The binder covered a patch of the bacterial transcription elongation factor GreB where hydrophobic side chains lie among serines and acidic residues, flanked by an arginine-bearing loop and a charged helix. Structures and binding effects alike came from computer modelling of the interface, not from measurement.

Target sequence: MSQEAPEPPDDTPEDEEAGEQAPFRRYLTRAGAERMHRELLQLLNEARPKVTAEVSAAAAQGDRSENAEYIYGKKRLREIDRRIRFLSKRLDTATIVTPSEQGDRSKVYFGATVTLEDEGGIRSTYQIVGSDEIDASGGRISVESPMGRALLRKALGDTVEVRRPRGEIELTLVDIRYD

Starting binder, a 94-residue helical minibinder: DNLLMDLVIDLFAVIIREFEGEEKEEFEKGYKALKIFFKYAEEGKLSGISKEEAKKAHEFARKLLEEASYFLSEAELRDMFNLVDRLDEEAKKQ

Backbone model:
């Protein structure tokens, strides 16, 4: 038997209009959306115009298919356009979550910043964010990761068990913040 | 690809804290090999890396992703595995 039961997402908020069309998560933190917006503007106002001008200059030579600068510039332009389309769509369809507006701060929900303590007393701090805004060294982890899923709806003092290749580890939730 | 390579490199900083002694030293050596490999990839020069160095970098990249899997969604893990495997195949061309 390959699968026994479907996931019951009772406690995971879903956007009613989007839940039937696409399986991806629509949530972004406000900070993440602001970072994506800044990148989009940099691409639109700086990177794309620069590469477009370079392609135009190379095209003026009349042998575009054999011009390395033209070929490279066209590739860069396609990559930039792909990124612009991604950022535009993600920002247009996102449900923006502002963590400081969380009403129930006693439990872990999307956008929470949590501090976890392992059995040796070592503490680590993570923010639960959308997949497209992760930053491992900065402590932002995906709500869809095993750790992120295990933390949802936990309260101070609760423990979570995380399965790793080096062995299972038990972590205790010692702080919840919504900044 | 450059954004994804940066994310993979970022995992090292988090995972290295779980290693001590000789294991940590071996992990740091793998990290250095991976950084060099990714630099070649960014510059479009993978055909110029030795097969032995490409193999070392690839093996380390996969180990790093396995060790860090609990931080990553299934989609993120798949994309990162696909990236490092694709770059290894590119390095084998020529």
């Amino acid at each position: 038997m390959s699968q026994e039961a479907p996931e019951p997402p009772d406690d995971t908020p879903e956007d009613e209009e989007a839940g039937e069309q696409a399986p991806f998560r629509r949530y972004l933190t406000r900070a993440g959306a602001e970072r994506m917006h800044r990148e989009l503007l940099q691409l639109l106002n700086e990177a794309r115009p620069k590469v477009t001008a370079e392609v135009s200059a190379a095209a003026a030579q009349g042998d575009r298919s054999e011009n390395a600068e033209y070929i490279y510039g066209k590739k860069r332009l396609r990559e930039i356009d792909r990124r612009i389309r991604f950022l535009s769509k993600r920002l247009d369809t996102a449900t923006i979550v502002t963590p400081s507006e969380q009403g129930d701060r006693s439990k872990v929900y999307f956008g929470a910043t949590v501090t976890l303590e392992d059995e040796g007393g070592i503490r680590s701090t993570y923010q639960i964010v959308g997949s497209d805004e992760i930053d491992a060294s900065g402590g932002r982890i995906s709500v869809e990761s095993p750790m992120g899923r295990a933390l949802l709806r936990k309260a101070l003092g609760d423990t979570v068990e995380v399965r790793r290749p080096r062995g299972e580890i038990e972590l205790t939730l010692v702080d919840i913040r919504y900044d | 690809d450059n954004l994804l390579m940066d994310l993979v490199i970022d995992l090292f900083a988090v995972i290295i804290r779980e290693f001590e002694g000789e294991e940590k030293e071996e992990f740091e050596k793998g990290y250095k090999a991976l950084k060099i490999f990714f630099k070649y990839a960014e510059e479009g020069k993978l055909s110029g890396i030795s097969k032995e160095e490409a193999k070392k970098a690839h093996e380390f990249a996969r180990k790093l992703l396995e060790e860090a899997s609990y931080f990553l969604s299934e989609a993120e893990l798949r994309d990162m595995f696909n990236l490092v495997d694709r770059l290894d195949e590119e390095a084998k061309k020529q």

Each design was made from, and compared with, the best one so far, called the reference.

The swap E42K, in binder helix 2, was predicted to strengthen binding. Glu42 had no lasting contact with the target, whereas Lys42 made a backbone hydrogen bond to target Tyr72. That bond may have helped, though it did not explain why the charge reversal should matter. This design became the reference.

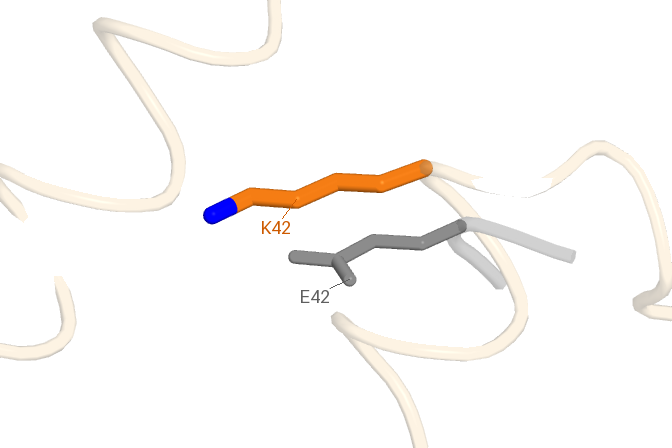
E42K, with the old side chain gray and the new one orange; target residues, blue in close-ups, are too distant to appear here. The close-ups each come from a single predicted structure, whose polar contacts are dashed; the text counts only contacts that most of the models share.

Together, L3Y in helix 1 and L64M in helix 3 strengthened predicted binding. Leu3 had only grazed target Glu39 and Arg83; Tyr3 rested against Arg83, as aromatic rings often do with arginine. Binder Leu11 also gained contact with target Ala136. Position 64 had no steady partner either way, making Tyr3 the likelier, though unproven, contributor. Both swaps were kept.

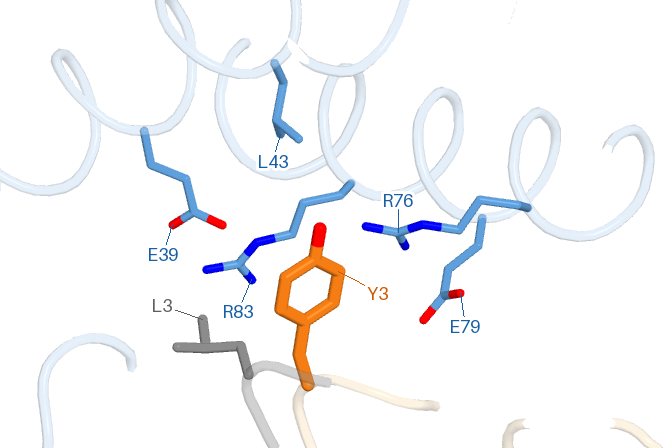
L3Y beside target Glu39, Leu43, Arg76, Glu79 and Arg83.

Pairing L7I in helix 1 with L72Y in the loop after helix 3 was predicted to weaken binding greatly. Position 7 lost its faint contact with target Ile134. Tyr72 settled against that isoleucine, where Leu72 had only skimmed it and target Ser145 and Pro146. The ring may have been too bulky, but the contacts did not explain so large a loss.

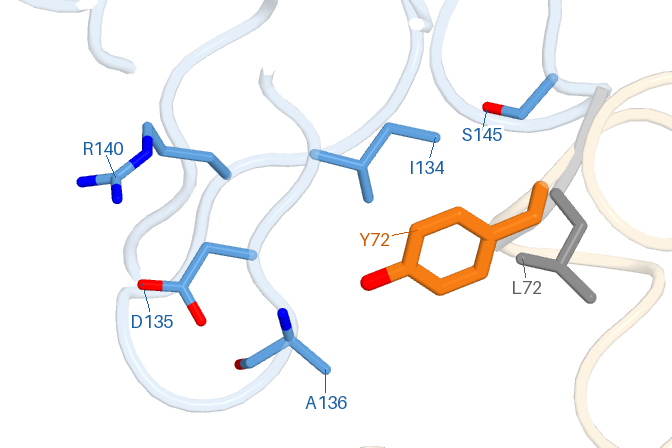
L72Y near target Ile134, Asp135, Ala136, Arg140 and Ser145.

With V14F in helix 1 and E76K in helix 4, predicted binding stayed about the same. Phe14 kept valine's contact with target Ala136 and exchanged Ser137 for Tyr126. Lys76 formed a salt bridge with target Asp132 but gave up glutamate's hydrogen bond to Ser131 and its packing against Ser131 and Ile134. Gains and losses may have cancelled, and the reference stood.

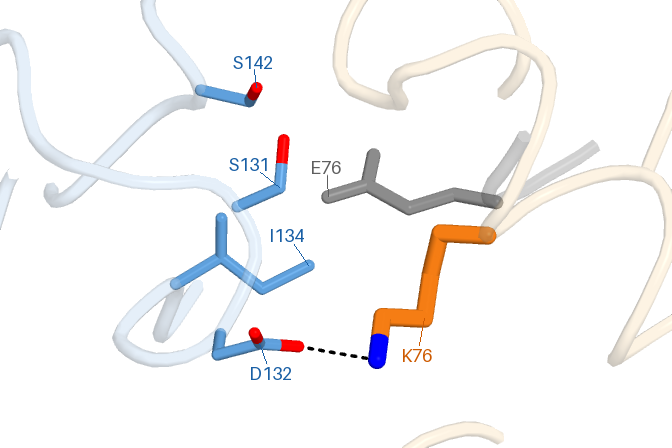
E76K with target Ser131, Asp132, Ile134 and Ser142.

S73Q, in the loop before helix 4, sharply weakened predicted binding. Both side chains lay against target Glu144, but with glutamine present, binder Glu76 lost its hold on target Ser131 and Ile134. The longer residue plausibly pushed the start of helix 4 away.

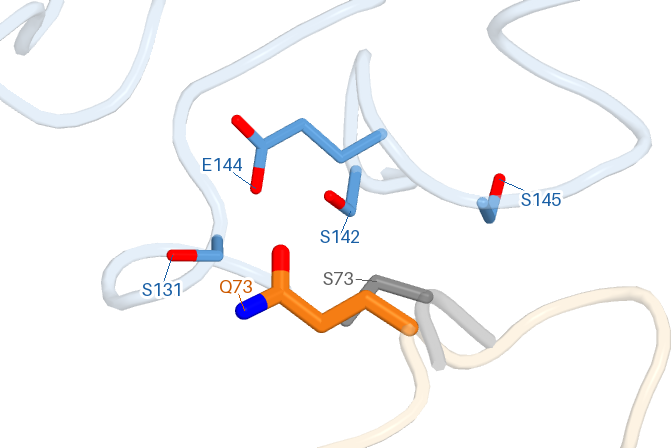
S73Q among target Ser131, Ser142, Glu144 and Ser145.

E76Q alone left predicted binding essentially unchanged. Gln76 stayed against target Ser131 and hydrogen-bonded to its backbone, while the Ile134 contact disappeared. The negative charge therefore seemed dispensable. The reference remained as it was.

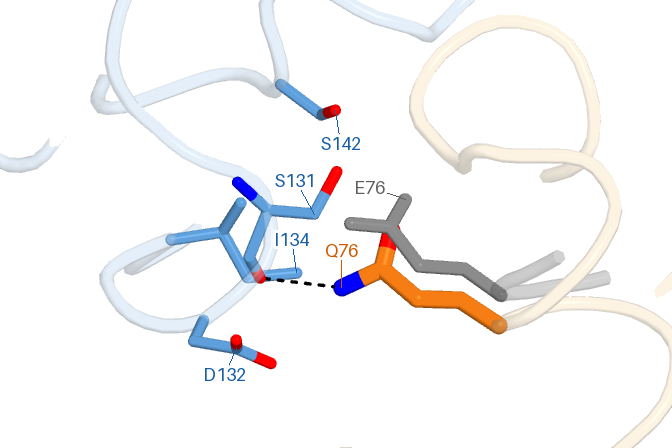
E76Q beside target Ser131, Asp132, Ile134 and Ser142.

The design combining Y3F and L72I was predicted to bind about as well as the reference, and was not adopted. Phe3 lacked tyrosine's steady contact with target Arg83, while Ile72 brushed target Ile134, Ser145 and Pro146 just as its isomer leucine had.

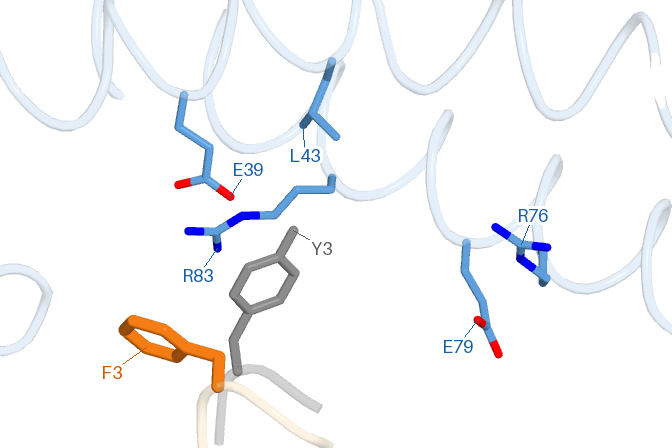
Y3F near target Glu39, Leu43 and Arg83.

Y3F with F71L, at the end of helix 3, made little difference to predicted binding. This time Phe3 lay against target Leu43 and Arg83, so its placement varied between models. Leu71 retained target Ile141 and Met147 but lost Tyr126, and binder Glu67 lost contact with target Pro165. A smaller hydrophobic residue appeared adequate at 71, but the reference was not replaced.

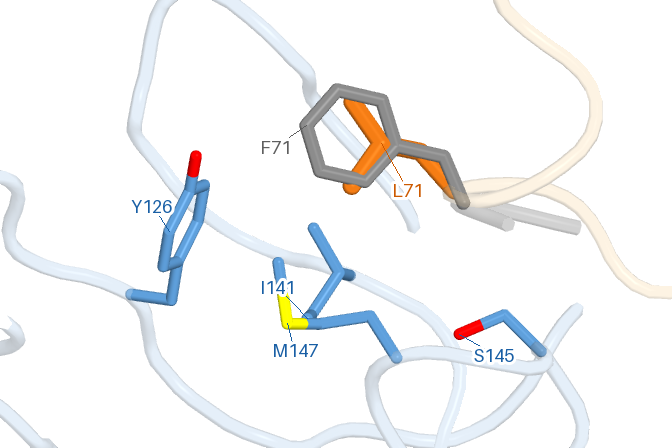
F71L with target Tyr126, Ile141, Ser145 and Met147.

F71N was predicted to weaken binding. Where phenylalanine had nestled against target Tyr126, Ile141 and Met147, asparagine only grazed Ser142, Ser145 and Met147, suggesting that a polar amide suited this hydrophobic patch poorly. Binder Tyr70 gained contact with target Pro146, and binder Glu90 a salt bridge with target Lys75, without making up the difference.

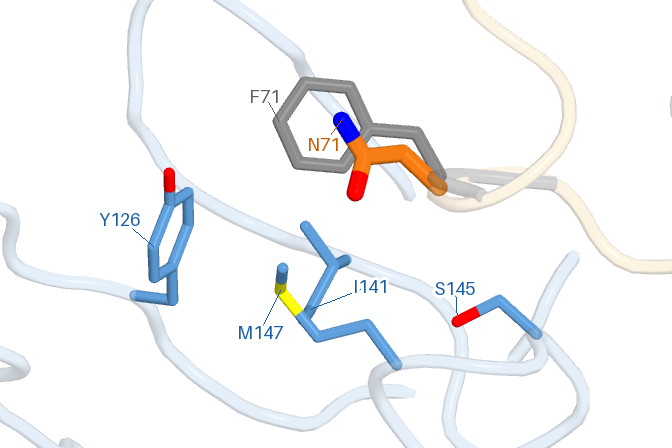
F71N with target Tyr126, Ile141, Ser145 and Met147.

Predicted binding weakened markedly with Y70H, in helix 3, and L72I. His70 preserved tyrosine's backbone-to-backbone hydrogen bond with target Met147 and its contacts with Val162 and Arg164, but no longer packed against Met147. Binder Glu67 also lost target Pro165. Ile72 kept the same light contacts and had been tolerated earlier, so the smaller, more polar ring at 70 was the likelier cause.

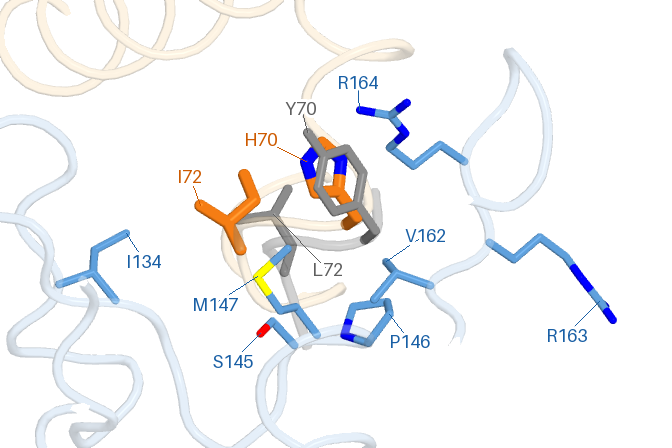
Y70H and L72I near target Ile134, Pro146, Met147, Val162 and Arg164.

S69R in helix 3, together with E76F, was predicted to weaken binding substantially. Arg69, like serine, scarcely reached target Pro146, although binder Tyr70 now leaned on it. Phe76 kept target Ile134 but lost both the hydrogen bond and the packing with Ser131. Removing a polar side chain there may have hurt, as may the added bulk at 69.

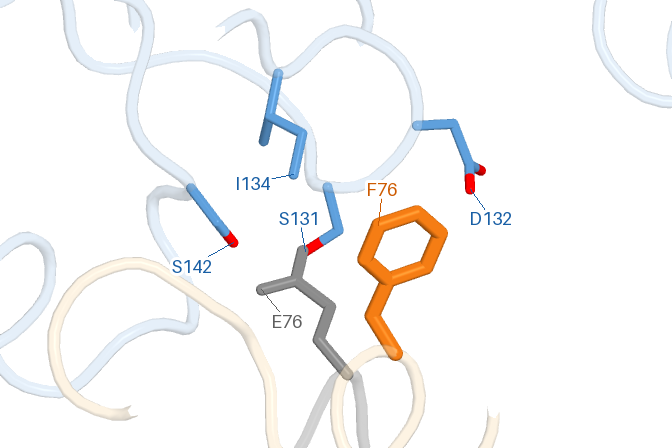
E76F beside target Ser131, Asp132, Ile134 and Ser142.

Combining G44Q, in the loop after helix 2, with Y70E weakened predicted binding. Gly44 had skimmed target Lys75; Gln44 rested on Tyr72. Glu70 kept the backbone bond to target Met147, but its packing moved from Met147, Val162 and Arg164 to Pro146 and Arg163. Binder Phe71 picked up target Arg164, and binder Glu76 lost its hydrogen bond to target Ser131. Reduced hydrophobic cover at 70 was again a plausible cause.

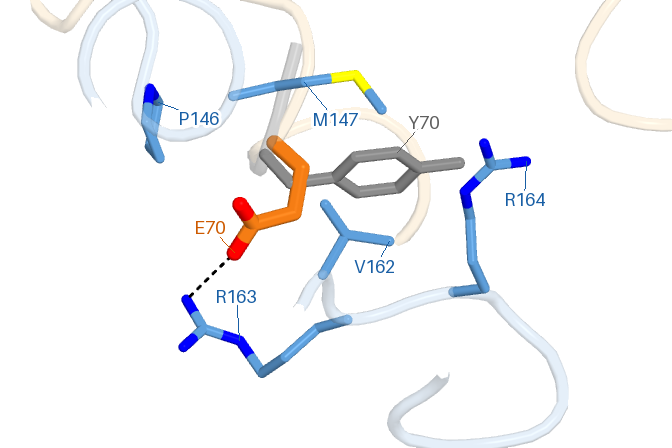
Y70E among target Pro146, Met147, Val162, Arg163 and Arg164.

G44L and F71P were predicted to weaken binding severely. The model could not place this binder reliably, so no new contacts could be read. Proline lacks the ring that had covered target Tyr126, Ile141 and Met147 and may also have distorted helix 3, but its effect was not separated from the loss of a flexible glycine.

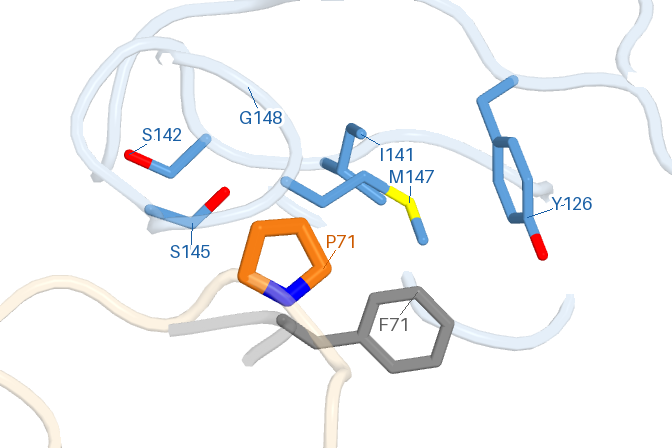
F71P laid onto the reference pose, near target Tyr126, Ile141 and Met147.

N2D in helix 1 and K51E in helix 3 had no appreciable effect on predicted binding, and neither was kept. Asn2 had hydrogen-bonded to target Glu79, whereas Asp2 put a like charge beside it, perhaps tolerated because chain ends move easily. Position 51 had no regular target contact before or after.

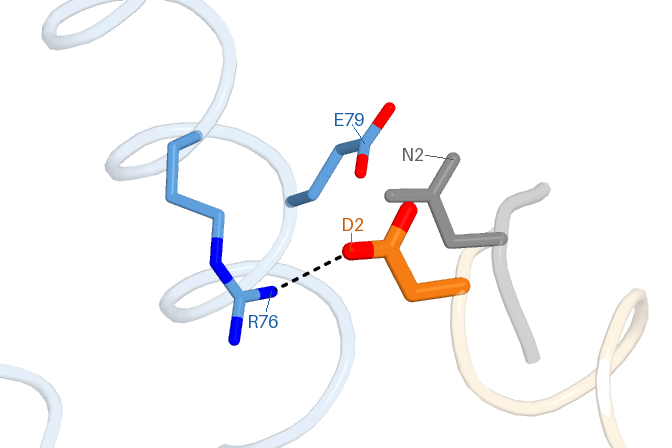
N2D with target Arg76 and Glu79.

Made together, F71L and E76Q were predicted to strengthen binding, and both were carried forward. Leu71 kept target Met147 but not Tyr126 or Ile141. Gln76 lay against target Ser131 and bonded to its backbone, leaving Ile134. Neither swap had helped in its earlier setting, so the benefit may have depended on the pairing; the contacts did not explain it.

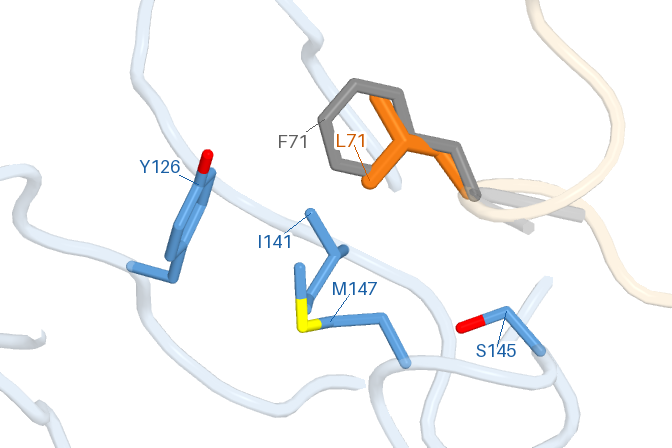
F71L beside target Tyr126, Ile141, Ser145 and Met147.

Against this new reference, L72I with M80Y in helix 4 weakened predicted binding. Ile72 added target Ser142 to leucine's glancing contacts, and Tyr80 just reached target Ile134, where methionine had had no steady partner. Neither made firm contact, and the reason for the loss remained unclear.

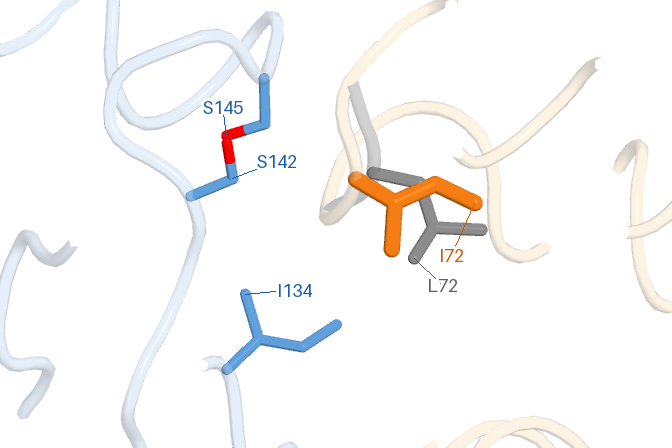
L72I near target Ile134, Ser142 and Ser145.

The best design overall carried L3Y, E42K, L64M, F71L and E76Q. It was predicted to bind far more strongly than the starting binder, with a confidently modelled interface.

Final sequence: DNYLMDLVIDLFAVIIREFEGEEKEEFEKGYKALKIFFKYAKEGKLSGISKEEAKKAHEFARKMLEEASYLLSEAQLRDMFNLVDRLDEEAKKQ

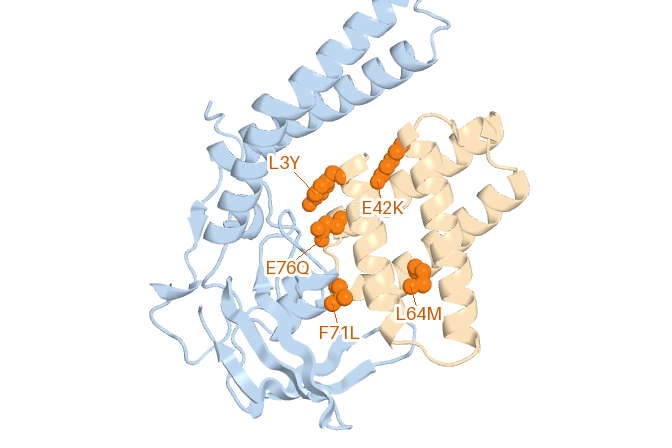
The final complex, with the target pale blue, the binder pale orange and side chains that differ from the start as orange spheres.

The predictions favored a binder anchored by the end of helix 3 and the residues after it: tyrosine at 70 against target Met147, Val162 and Arg164, a hydrophobic residue at 71 on target Met147, and a small serine at 73 beside target Glu144. Position 76 accepted several long polar side chains, with glutamine on target Ser131 doing best alongside Leu71. Tyr3 on target Arg83 belonged to a favored pair of swaps, and Lys42 helped, although its bond to target Tyr72 was absent from the final model. Binder Asp10 hydrogen-bonded to target Ala136 and Ser137, and binder Glu18 and Glu67 formed salt bridges with the target loop bearing Arg164 and Arg166, but these positions were never varied.

The predictions disfavored asparagine at 71 and glutamine at 73. Evidence from paired swaps also argued, less directly, against histidine or glutamate at 70, proline at 71, and aromatic rings at 72, 76 or 80.